Scientist: The target is a DUF6894 family protein from Bradyrhizobium, possibly just one domain of it, and the binder is an antibody Fv.

Target sequence: CYSMPEPYFMRYFFHIEHDEAMSVDREGTEFATQLEADDYGARIASEIGMDDGDYTNSVVLVVDAKRQVVTRHPVYRRLSS

Starting Fv: VH: QVQLVQSGAEVKKPGASVKVSCKASGYTSVIILIHWVRQAPGQGLEWIGKIFWFFGLEHFNQKFEDRATLTVDRSTSTVYMELSSLRSEDTAVYYCAKLPDPKGGYWGQGTTVTVSS VL: DIQMTQSPSSLSASVGDRVTITCRTSGNTSKDLAWYQQKPGKAPKLLIYNADNRADAVPSRFSGSGSGTDYTLTISSLQPEDFATYYCQHDEKKKVTFGGGTKVEIK

A model of the two together, with the target as the first chain:
């Protein structure tokens, strides 16, 4: 037996947990590595914090295709800088 | 850095709708939030609204709330702005933009929409 | 919503002049105020963000100041390429507001 498939990418989902509610990423995004997906999640949290103070104290969840939470990235409000 | 490229000029009749696209291209950037701004001939800048890439969260200038729709197609890295029930005063250049970015804001090249009576 | 009053609406100046443009908000802000330059037929260009930080590649003759309700853009020595329209922009409570603009013309 052998393997020929070329998809080296795994799909990750980026949900945001705010208070008792969840905003769900239903599409997901493909990444070659979990580290890249995690970095992307951290970037999302940073960008939300810069642009929308209503989402302070929220958490971006990086979730793999097996619905396993890979990492959590807190959203911190961007201060004027 | 991200480059924002918009669709071409449009000519519409009153009562019609227009849908302007804004494609994000460039090296490995996360685009979370895109704003739409318009400018009528000889007039100032007018903010229409903004949309978050992932969460379907839209915020609008109240003036446009009942006529404007913002959507995202993540597979093509494209944001759309649709304005319905057009009238002559909607004639303007429409811009998409990332505002403000600490490294400098990015604006699309603008899309001229002409509503002829 | 926060109202923005930008003044003057236009001014005439000569190369080398010091130019001051003001933007007044109807309520206190968190210094999320930006300044843009726009030339005819072009998209606006960011000059200043967070009230007093120059954007990349913006000449040092441009500076911003202010807090609370009063903000100022200063061009210390006007150059030929600075004849343009300038806008302030405020981002508060999920909404963006632009000032009415200041057209800087050759005297």
């Amino acid at each position: 037996c052998y393997s020929m498939p070329e998809p080296y990418f795994m799909r990750y989902f980026f949900h945001i947990e705010h208070d008792e509610a969840m905003s769900v990423d239903r599409e997901g995004t493909e990444f070659a590595t979990q580290l890249e997906a995690d970095d992307y999640g951290a970037r999302i949290a940073s960008e939300i914090g810069m642009d929308d103070g209503d989402y302070t104290n929220s958490v971006v969840l990086v979730v793999d295709a097996k619905r396993q939470v890979v990492t959590r990235h807190p959203v911190y409000r961007r201060l004027s800088s | 850095q991200v480059q924002l490229v918009q669709s071409g000029a449009e000519v519409k009749k009153p009562g019609a709708s227009v849908k302007v696209s804004c494609k994000a291209s460039g090296y490995t950037s996360v685009i979370i939030l895109i704003h739409w701004v318009r400018q009528a001939p000889g007039q100032g800048l007018e903010w229409i609204g903004k949309i978050f890439w992932f969460f379907g969260l839209e915020h609008f200038n109240q003036k446009f709330e009942d006529r404007a729709t913002l959507t995202v197609d993540r597979s093509t890295s494209t944001v759309y702005m649709e304005l319905s029930s057009l009238r002559s005063e909607d004639t303007a250049v429409y811009y998409c933009a990332k505002l403000p970015d600490p490294k400098g804001g990015y604006w699309g090249q603008g899309t001229t929409v002409t509503v002829s009576s | 919503d926060i109202q923005m009053t930008q003044s003057p609406s236009s001014l005439s100046a000569s190369v080398g002049d010091r130019v001051t443009i003001t933007c007044r908000t109807s309520g206190n802000t968190s210094k999320d105020l930006a300044w843009y330059q726009q030339k005819p037929g072009k998209a606006p260009k960011l000059l200043i963000y967070n009230a007093d930080n120059r954007a990349d590649a913006v000449p040092s003759r441009f500076s911003g100041s202010g807090s609370g309700t009063d903000y100022t853009l200063t061009i210390s020595s006007l150059q030929p390429e600075d004849f343009a329209t300038y806008y302030c922009q405020h981002d508060e409570k999920k909404k963006v507001t632009f000032g009415g603009g200041t057209k800087v013309e050759i005297k």

What is the site like?

Colleague: It includes a helix bearing Tyr40, Ile44 and Ile48, a neighbouring strand around Ile16, and acidic loops. Target residues have no prefix, while H: and L: mark the antibody's heavy and light chains, each numbered sequentially. All structures and binding effects here are computed, not measured.

Scientist: What does H:Ile32Tyr/L:Lys94Asn do to the starting design?

Colleague: It is predicted to diminish binding greatly. H:Ile32 in CDR-H1 rests against Ile44 and Glu47, and L:Lys94 in CDR-L3 against Asp54. The variant has no reliable pose, so its contacts cannot tell us why. The starting design remains the current lead.

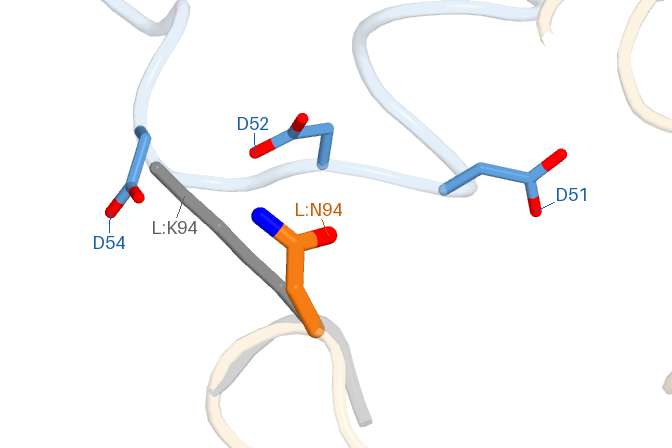
L:Lys94Asn overlaid on the earlier pose near Asp54, with the old side chain gray, the new one orange and target residues blue. Throughout, dashed lines are the polar contacts of just the one model drawn; a bond that most other predictions lack is treated as absent in the text.

Scientist: And H:Phe54Met/L:Asn50Tyr?

Colleague: That is predicted to be neutral. In CDR-H2, methionine covers Tyr40 and Ile44 as phenylalanine does. In CDR-L2, tyrosine replaces a glancing contact with hydrogen bonds to the Met50 and Arg78 backbone. However, H:Phe55 loses Ile48 and H:Leu57 loses Tyr55, perhaps offsetting the gains. The current lead stays.

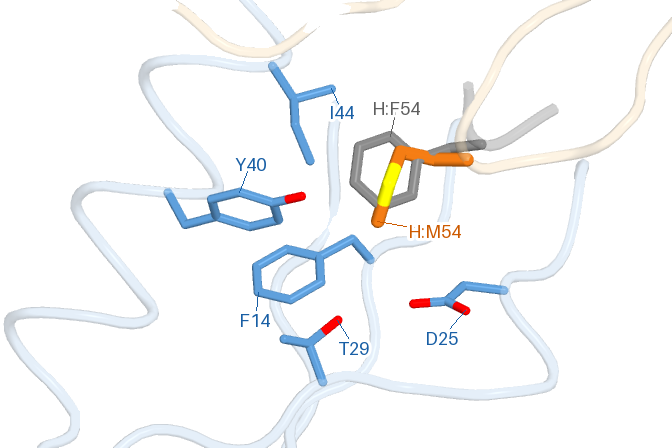
H:Phe54Met beside Tyr40 and Ile44.

Scientist: What about H:Asp101Arg/L:Asp91Gly?

Colleague: Predicted affinity is higher, making this the current lead. Neither aspartate, in CDR-H3 or CDR-L3, contacts the target steadily. The arginine only brushes Glu47 and Met50, and the glycine Asp52. Such light contacts explain little, but shedding negative charge near an acidic surface plausibly helps.

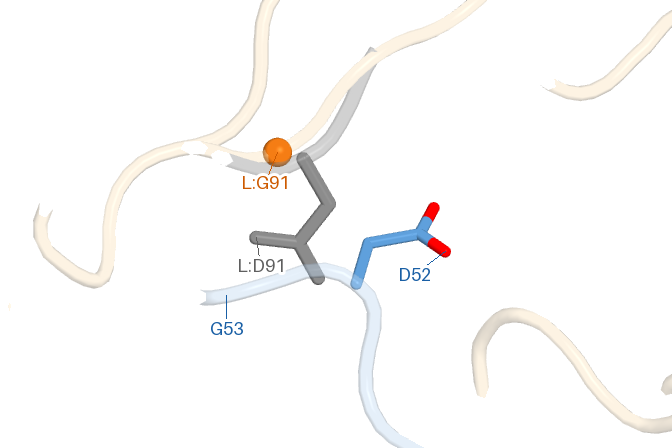
L:Asp91Gly near Asp52 and Gly53, with the old binder overlaid on the new pose.

Scientist: How does H:Ser29Thr/H:Leu33Phe/H:Arg101Val/L:Asn50Arg fare?

Colleague: It is predicted to be strongly deleterious, and is dropped. In the current lead, H:Ser29 hydrogen-bonds through its backbone to Tyr40, H:Leu33 lies against Asp51, and the other two only graze the target. No dependable pose emerges, and no single substitution can be blamed.

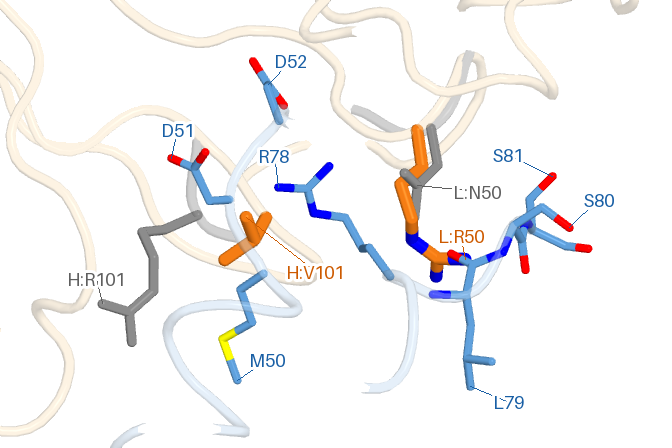
L:Asn50Arg and H:Arg101Val overlaid on the earlier pose near Met50 and Leu79.

Scientist: What happens with H:Phe55Arg/L:Lys94Phe?

Colleague: Predicted affinity is much lower, so the current lead stands. H:Phe55 nestles among Phe14, Ile16 and Ile48, while L:Lys94 forms a salt bridge with Asp19. The variant's placement is uncertain, but putting charge into a greasy patch and removing an ion pair could both be costly.

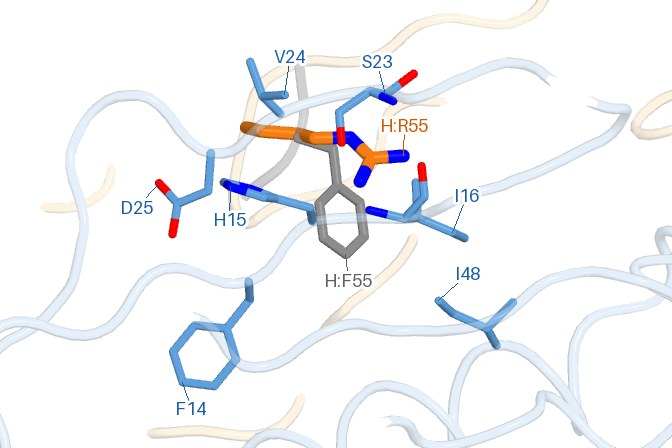
H:Phe55Arg overlaid on the earlier pose near Phe14, Ile16 and Ile48.

Scientist: And H:Val30Arg/H:Lys50His/H:Phe52Met/H:Phe54Arg?

Colleague: This is predicted to diminish binding, and is set aside. H:Arg54 trades packing on Tyr40 and Ile44 for an Asp25 salt bridge and a hydrogen bond to Tyr40. H:Met52 keeps Ile48 and Tyr55, but H:His50 lacks lysine's salt bridge to Asp51, and H:Arg30 loses valine's contact with Arg43. The pose shifts and H:Ile32 leaves Ile44, suggesting that the new polar contacts do not repay the losses.

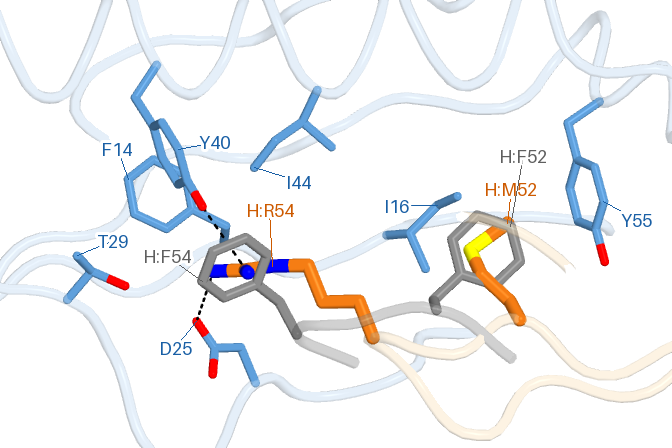
H:Phe54Arg and H:Phe52Met near Asp25, Tyr40, Ile44 and Tyr55.

Scientist: What of H:Val30His/H:Phe52Asp/H:Phe54Gly/L:Asp32Glu?

Colleague: Predicted affinity is far lower, and the current lead is kept. H:Val30 touches Arg43, L:Asp32 skims Arg77, and the phenylalanines cover Ile48, Tyr55, Tyr40 and Ile44. The variant finds no convincing pose, possibly because aspartate and glycine cannot supply that hydrophobic cover.

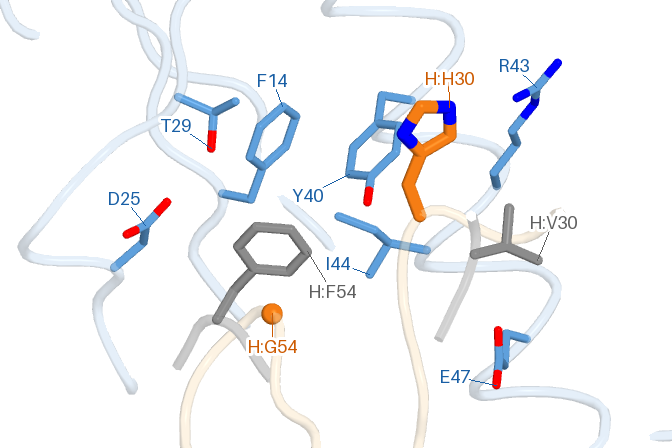
H:Val30His and H:Phe54Gly overlaid on the earlier pose near Tyr40, Arg43 and Ile44.

Scientist: How about H:Phe54Leu/H:Phe55Trp?

Colleague: The pair is predicted to boost binding and becomes the current lead. Leucine keeps Ile44 but gives up Tyr40. Tryptophan retains Ile16, Ser23 and Ile48, extends to Val24, Asp25 and Ile44, and hydrogen-bonds to the Phe14 backbone. Its larger ring and NH donor seem to suit this patch, though the substitutions are not separated.

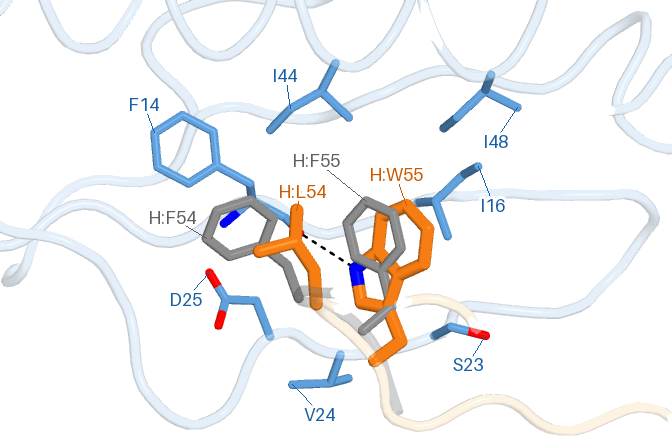
H:Phe55Trp and H:Phe54Leu near Phe14, Ile16, Ile44 and Ile48.

Scientist: What does H:Ile32Gly/L:Lys94Asn do?

Colleague: It is predicted to be deleterious, so neither is kept. Glycine gives up isoleucine's packing along Ile44, Glu47 and Ile48, leaving only a faint touch on Glu47. Asparagine loses lysine's Asp19 salt bridge and its hold on Asp54. H:Leu57 also leaves Tyr55. Either substitution could be responsible.

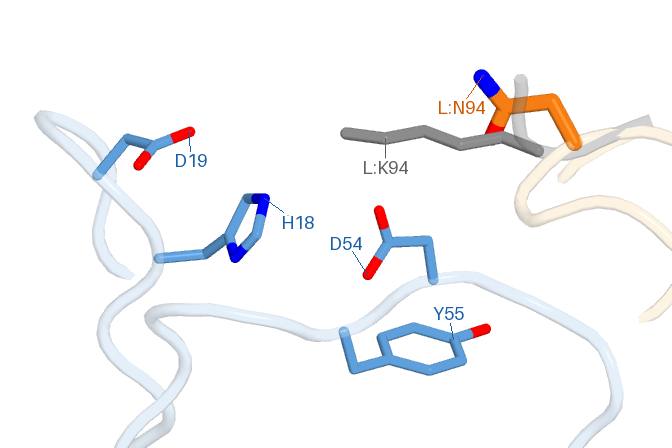
L:Lys94Asn near Asp19 and Asp54.

Scientist: And H:Phe52Tyr/L:Asn50Gln?

Colleague: Predicted affinity is essentially unchanged, as is the current lead. Tyrosine stays against Tyr55 and hydrogen-bonds to Asp52, while glutamine reaches the Arg78 and Leu79 backbone. H:Ile32 loses Ile48, however. Added hydrogen bonds may yield little when they merely replace bonds to water.

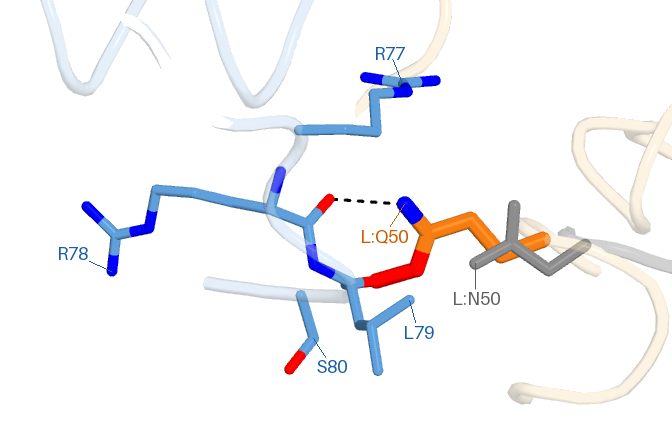
L:Asn50Gln near Arg78 and Leu79.

Scientist: What about H:Trp55Tyr/L:Lys95Pro?

Colleague: That is predicted to diminish binding sharply, and is discarded. Tyrosine preserves the Phe14 backbone hydrogen bond but no longer reaches Val24, Asp25, Ile44 or Ile48. Proline removes a marginal Asp54 contact, the pose moves, and L:Lys93 loses its backbone bond to Asp54. The smaller ring, a distorted CDR-L3, or both may be at fault.

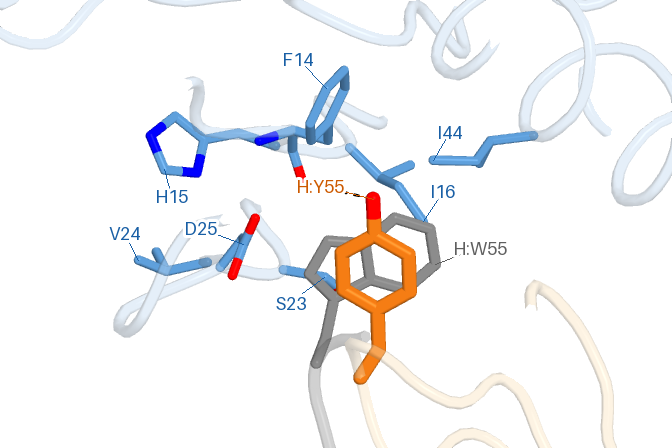
H:Trp55Tyr near Phe14, Ile16 and Ile44.

Scientist: How does H:Leu33Phe/H:Arg101Tyr do?

Colleague: It is predicted to be highly deleterious, leaving the current lead in place. H:Leu33 sits against Asp51 and Asp52, and H:Arg101 against Met50 and Asp51, despite the like charge of nearby Arg77. The variant cannot be placed reliably. Aromatic rings might crowd this acidic stretch, and a positive charge is lost.

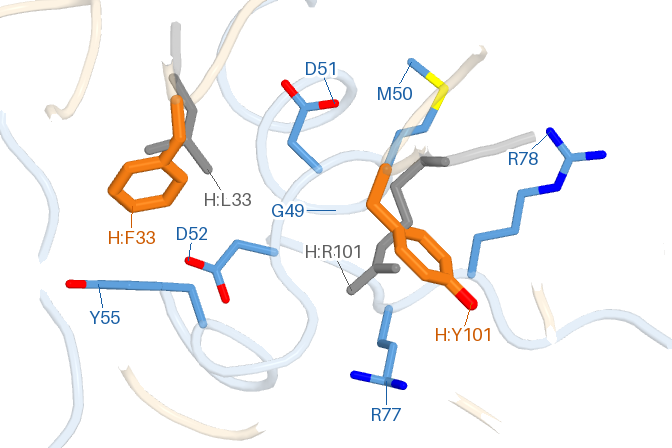
H:Arg101Tyr and H:Leu33Phe overlaid on the earlier pose near Met50, Asp51 and Asp52.

Scientist: And H:Ser29Arg/H:Phe52Glu/H:Trp55Lys/H:Arg101His?

Colleague: Predicted affinity is much lower, so it is not adopted. H:Ser29 only grazes Glu47, but the other substitutions disturb packing on Tyr55, the Ile16 patch and Met50. With no trustworthy pose, I can only suspect the exchange of interface aromatics for charged side chains.

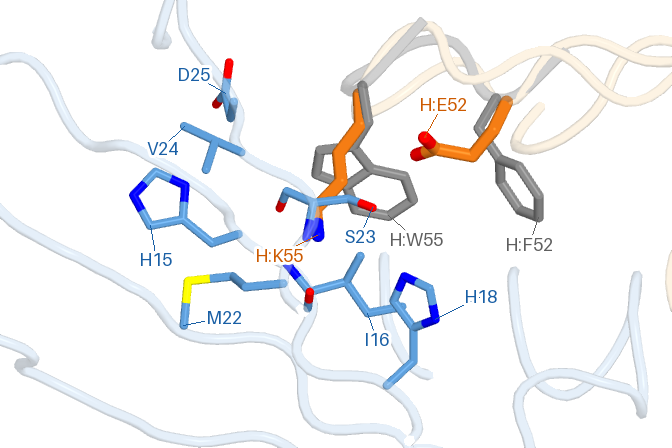
H:Trp55Lys and H:Phe52Glu overlaid on the earlier pose near Ile16, His18 and Ser23.

Scientist: What happens with H:Thr28Asp/H:Ile32Gly/H:Pro102Gly/L:Lys93Asn?

Colleague: This is predicted to be beneficial and becomes the current lead. Where threonine barely reaches Arg43, aspartate forms a salt bridge. H:Gly32 again sheds helix contacts, but now H:Ile31 settles onto Tyr40, Arg43 and Ile44, apparently compensating. H:Gly102 makes only light contacts, and L:Asn93 keeps the backbone bond to Asp54. H:Lys98 loses a salt bridge with Asp51. The credit belongs to the combination.

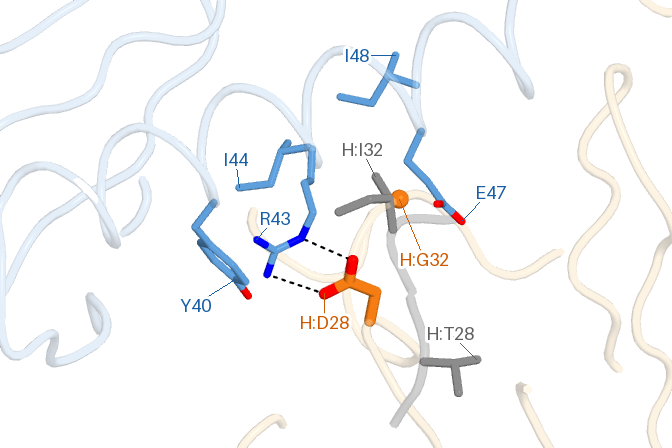
H:Ile32Gly and H:Thr28Asp beside Arg43, Ile44 and Glu47.

Scientist: What about L:Thr29Val/L:Lys94Asn?

Colleague: It is predicted to diminish binding markedly, so the current lead holds. Neither residue at L:29, in CDR-L1, contacts the target steadily. L:Asn94 hydrogen-bonds to His18 but loses Asp19 and Asp54, and H:Trp55 slips off Ile44. CDR-H3 gains hydrogen bonds to Arg78 and Ser80, yet the lost lysine contacts probably matter more.

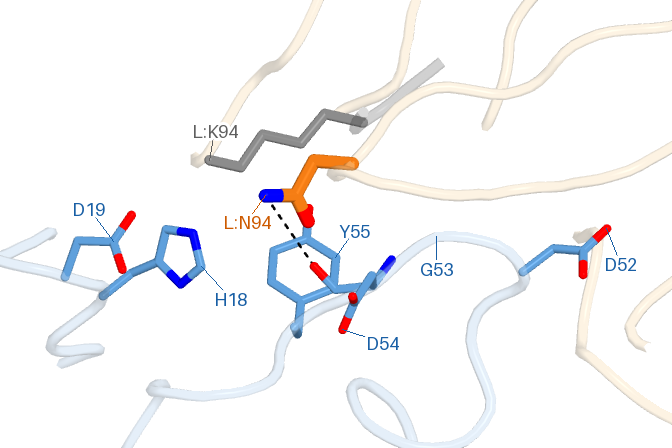
L:Lys94Asn near His18, Asp19, Asp54 and Tyr55.

Scientist: And H:Leu33His/H:Leu54Phe/H:His59Val/L:Asp32Tyr?

Colleague: Predicted affinity is far lower, and it is dropped. The leucines rest on Asp51 and Ile44, H:His59 hydrogen-bonds to Tyr55, and L:Asp32 pairs with Arg77. No clear pose results. Valine and tyrosine cannot reproduce that hydrogen bond and salt bridge, respectively, which may contribute.

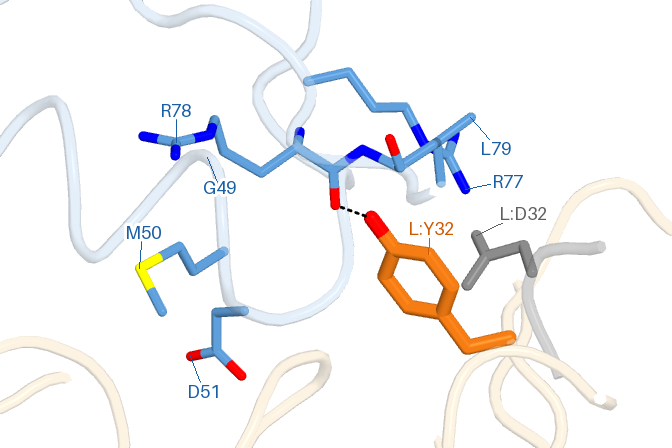
L:Asp32Tyr overlaid on the earlier pose near Arg77.

Scientist: Which design is best overall?

Colleague: The one carrying H:Thr28Asp/H:Ile32Gly/H:Phe54Leu/H:Phe55Trp/H:Asp101Arg/H:Pro102Gly/L:Asp91Gly/L:Lys93Asn. Its predicted affinity is much higher than the starting design's, and its interface is modelled with confidence.

Final Fv: VH: QVQLVQSGAEVKKPGASVKVSCKASGYDSVIGLIHWVRQAPGQGLEWIGKIFWLWGLEHFNQKFEDRATLTVDRSTSTVYMELSSLRSEDTAVYYCAKLPRGKGGYWGQGTTVTVSS VL: DIQMTQSPSSLSASVGDRVTITCRTSGNTSKDLAWYQQKPGKAPKLLIYNADNRADAVPSRFSGSGSGTDYTLTISSLQPEDFATYYCQHGENKKVTFGGGTKVEIK

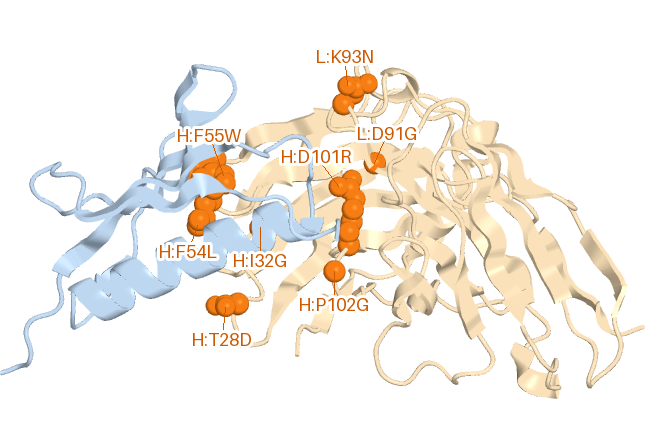
The whole final complex, with the target pale blue, the binder pale orange and side chains differing from the start as orange spheres.

Scientist: So what does this target want from a binder?

Colleague: The predictions favor a hydrophobic centre: tryptophan at H:55 spanning Ile16, Ile44 and Ile48 and bonding to the Phe14 backbone, an aromatic at H:52 against Tyr55, and nonpolar side chains at H:31 and H:54 along the helix.

Around it, they favor complementary charges. L:Lys94 meets Asp19, H:Lys50 meets Asp52, H:Lys98 meets Glu47, and framework H:Arg74 meets Asp25 and Glu27. H:Asp28 and L:Asp32 pair with Arg43 and Arg77, while H:Arg101 lies along Met50 and Asp51.

Although substitutions always come in groups, the predictions argue against charge at H:52, H:54 or H:55, rings in place of H:Leu33, and replacing L:Lys94. Extra hydrogen bonds from L:50 bring no clear predicted gain, and shrinking H:32 is favored only in a design where H:Ile31 covers the helix.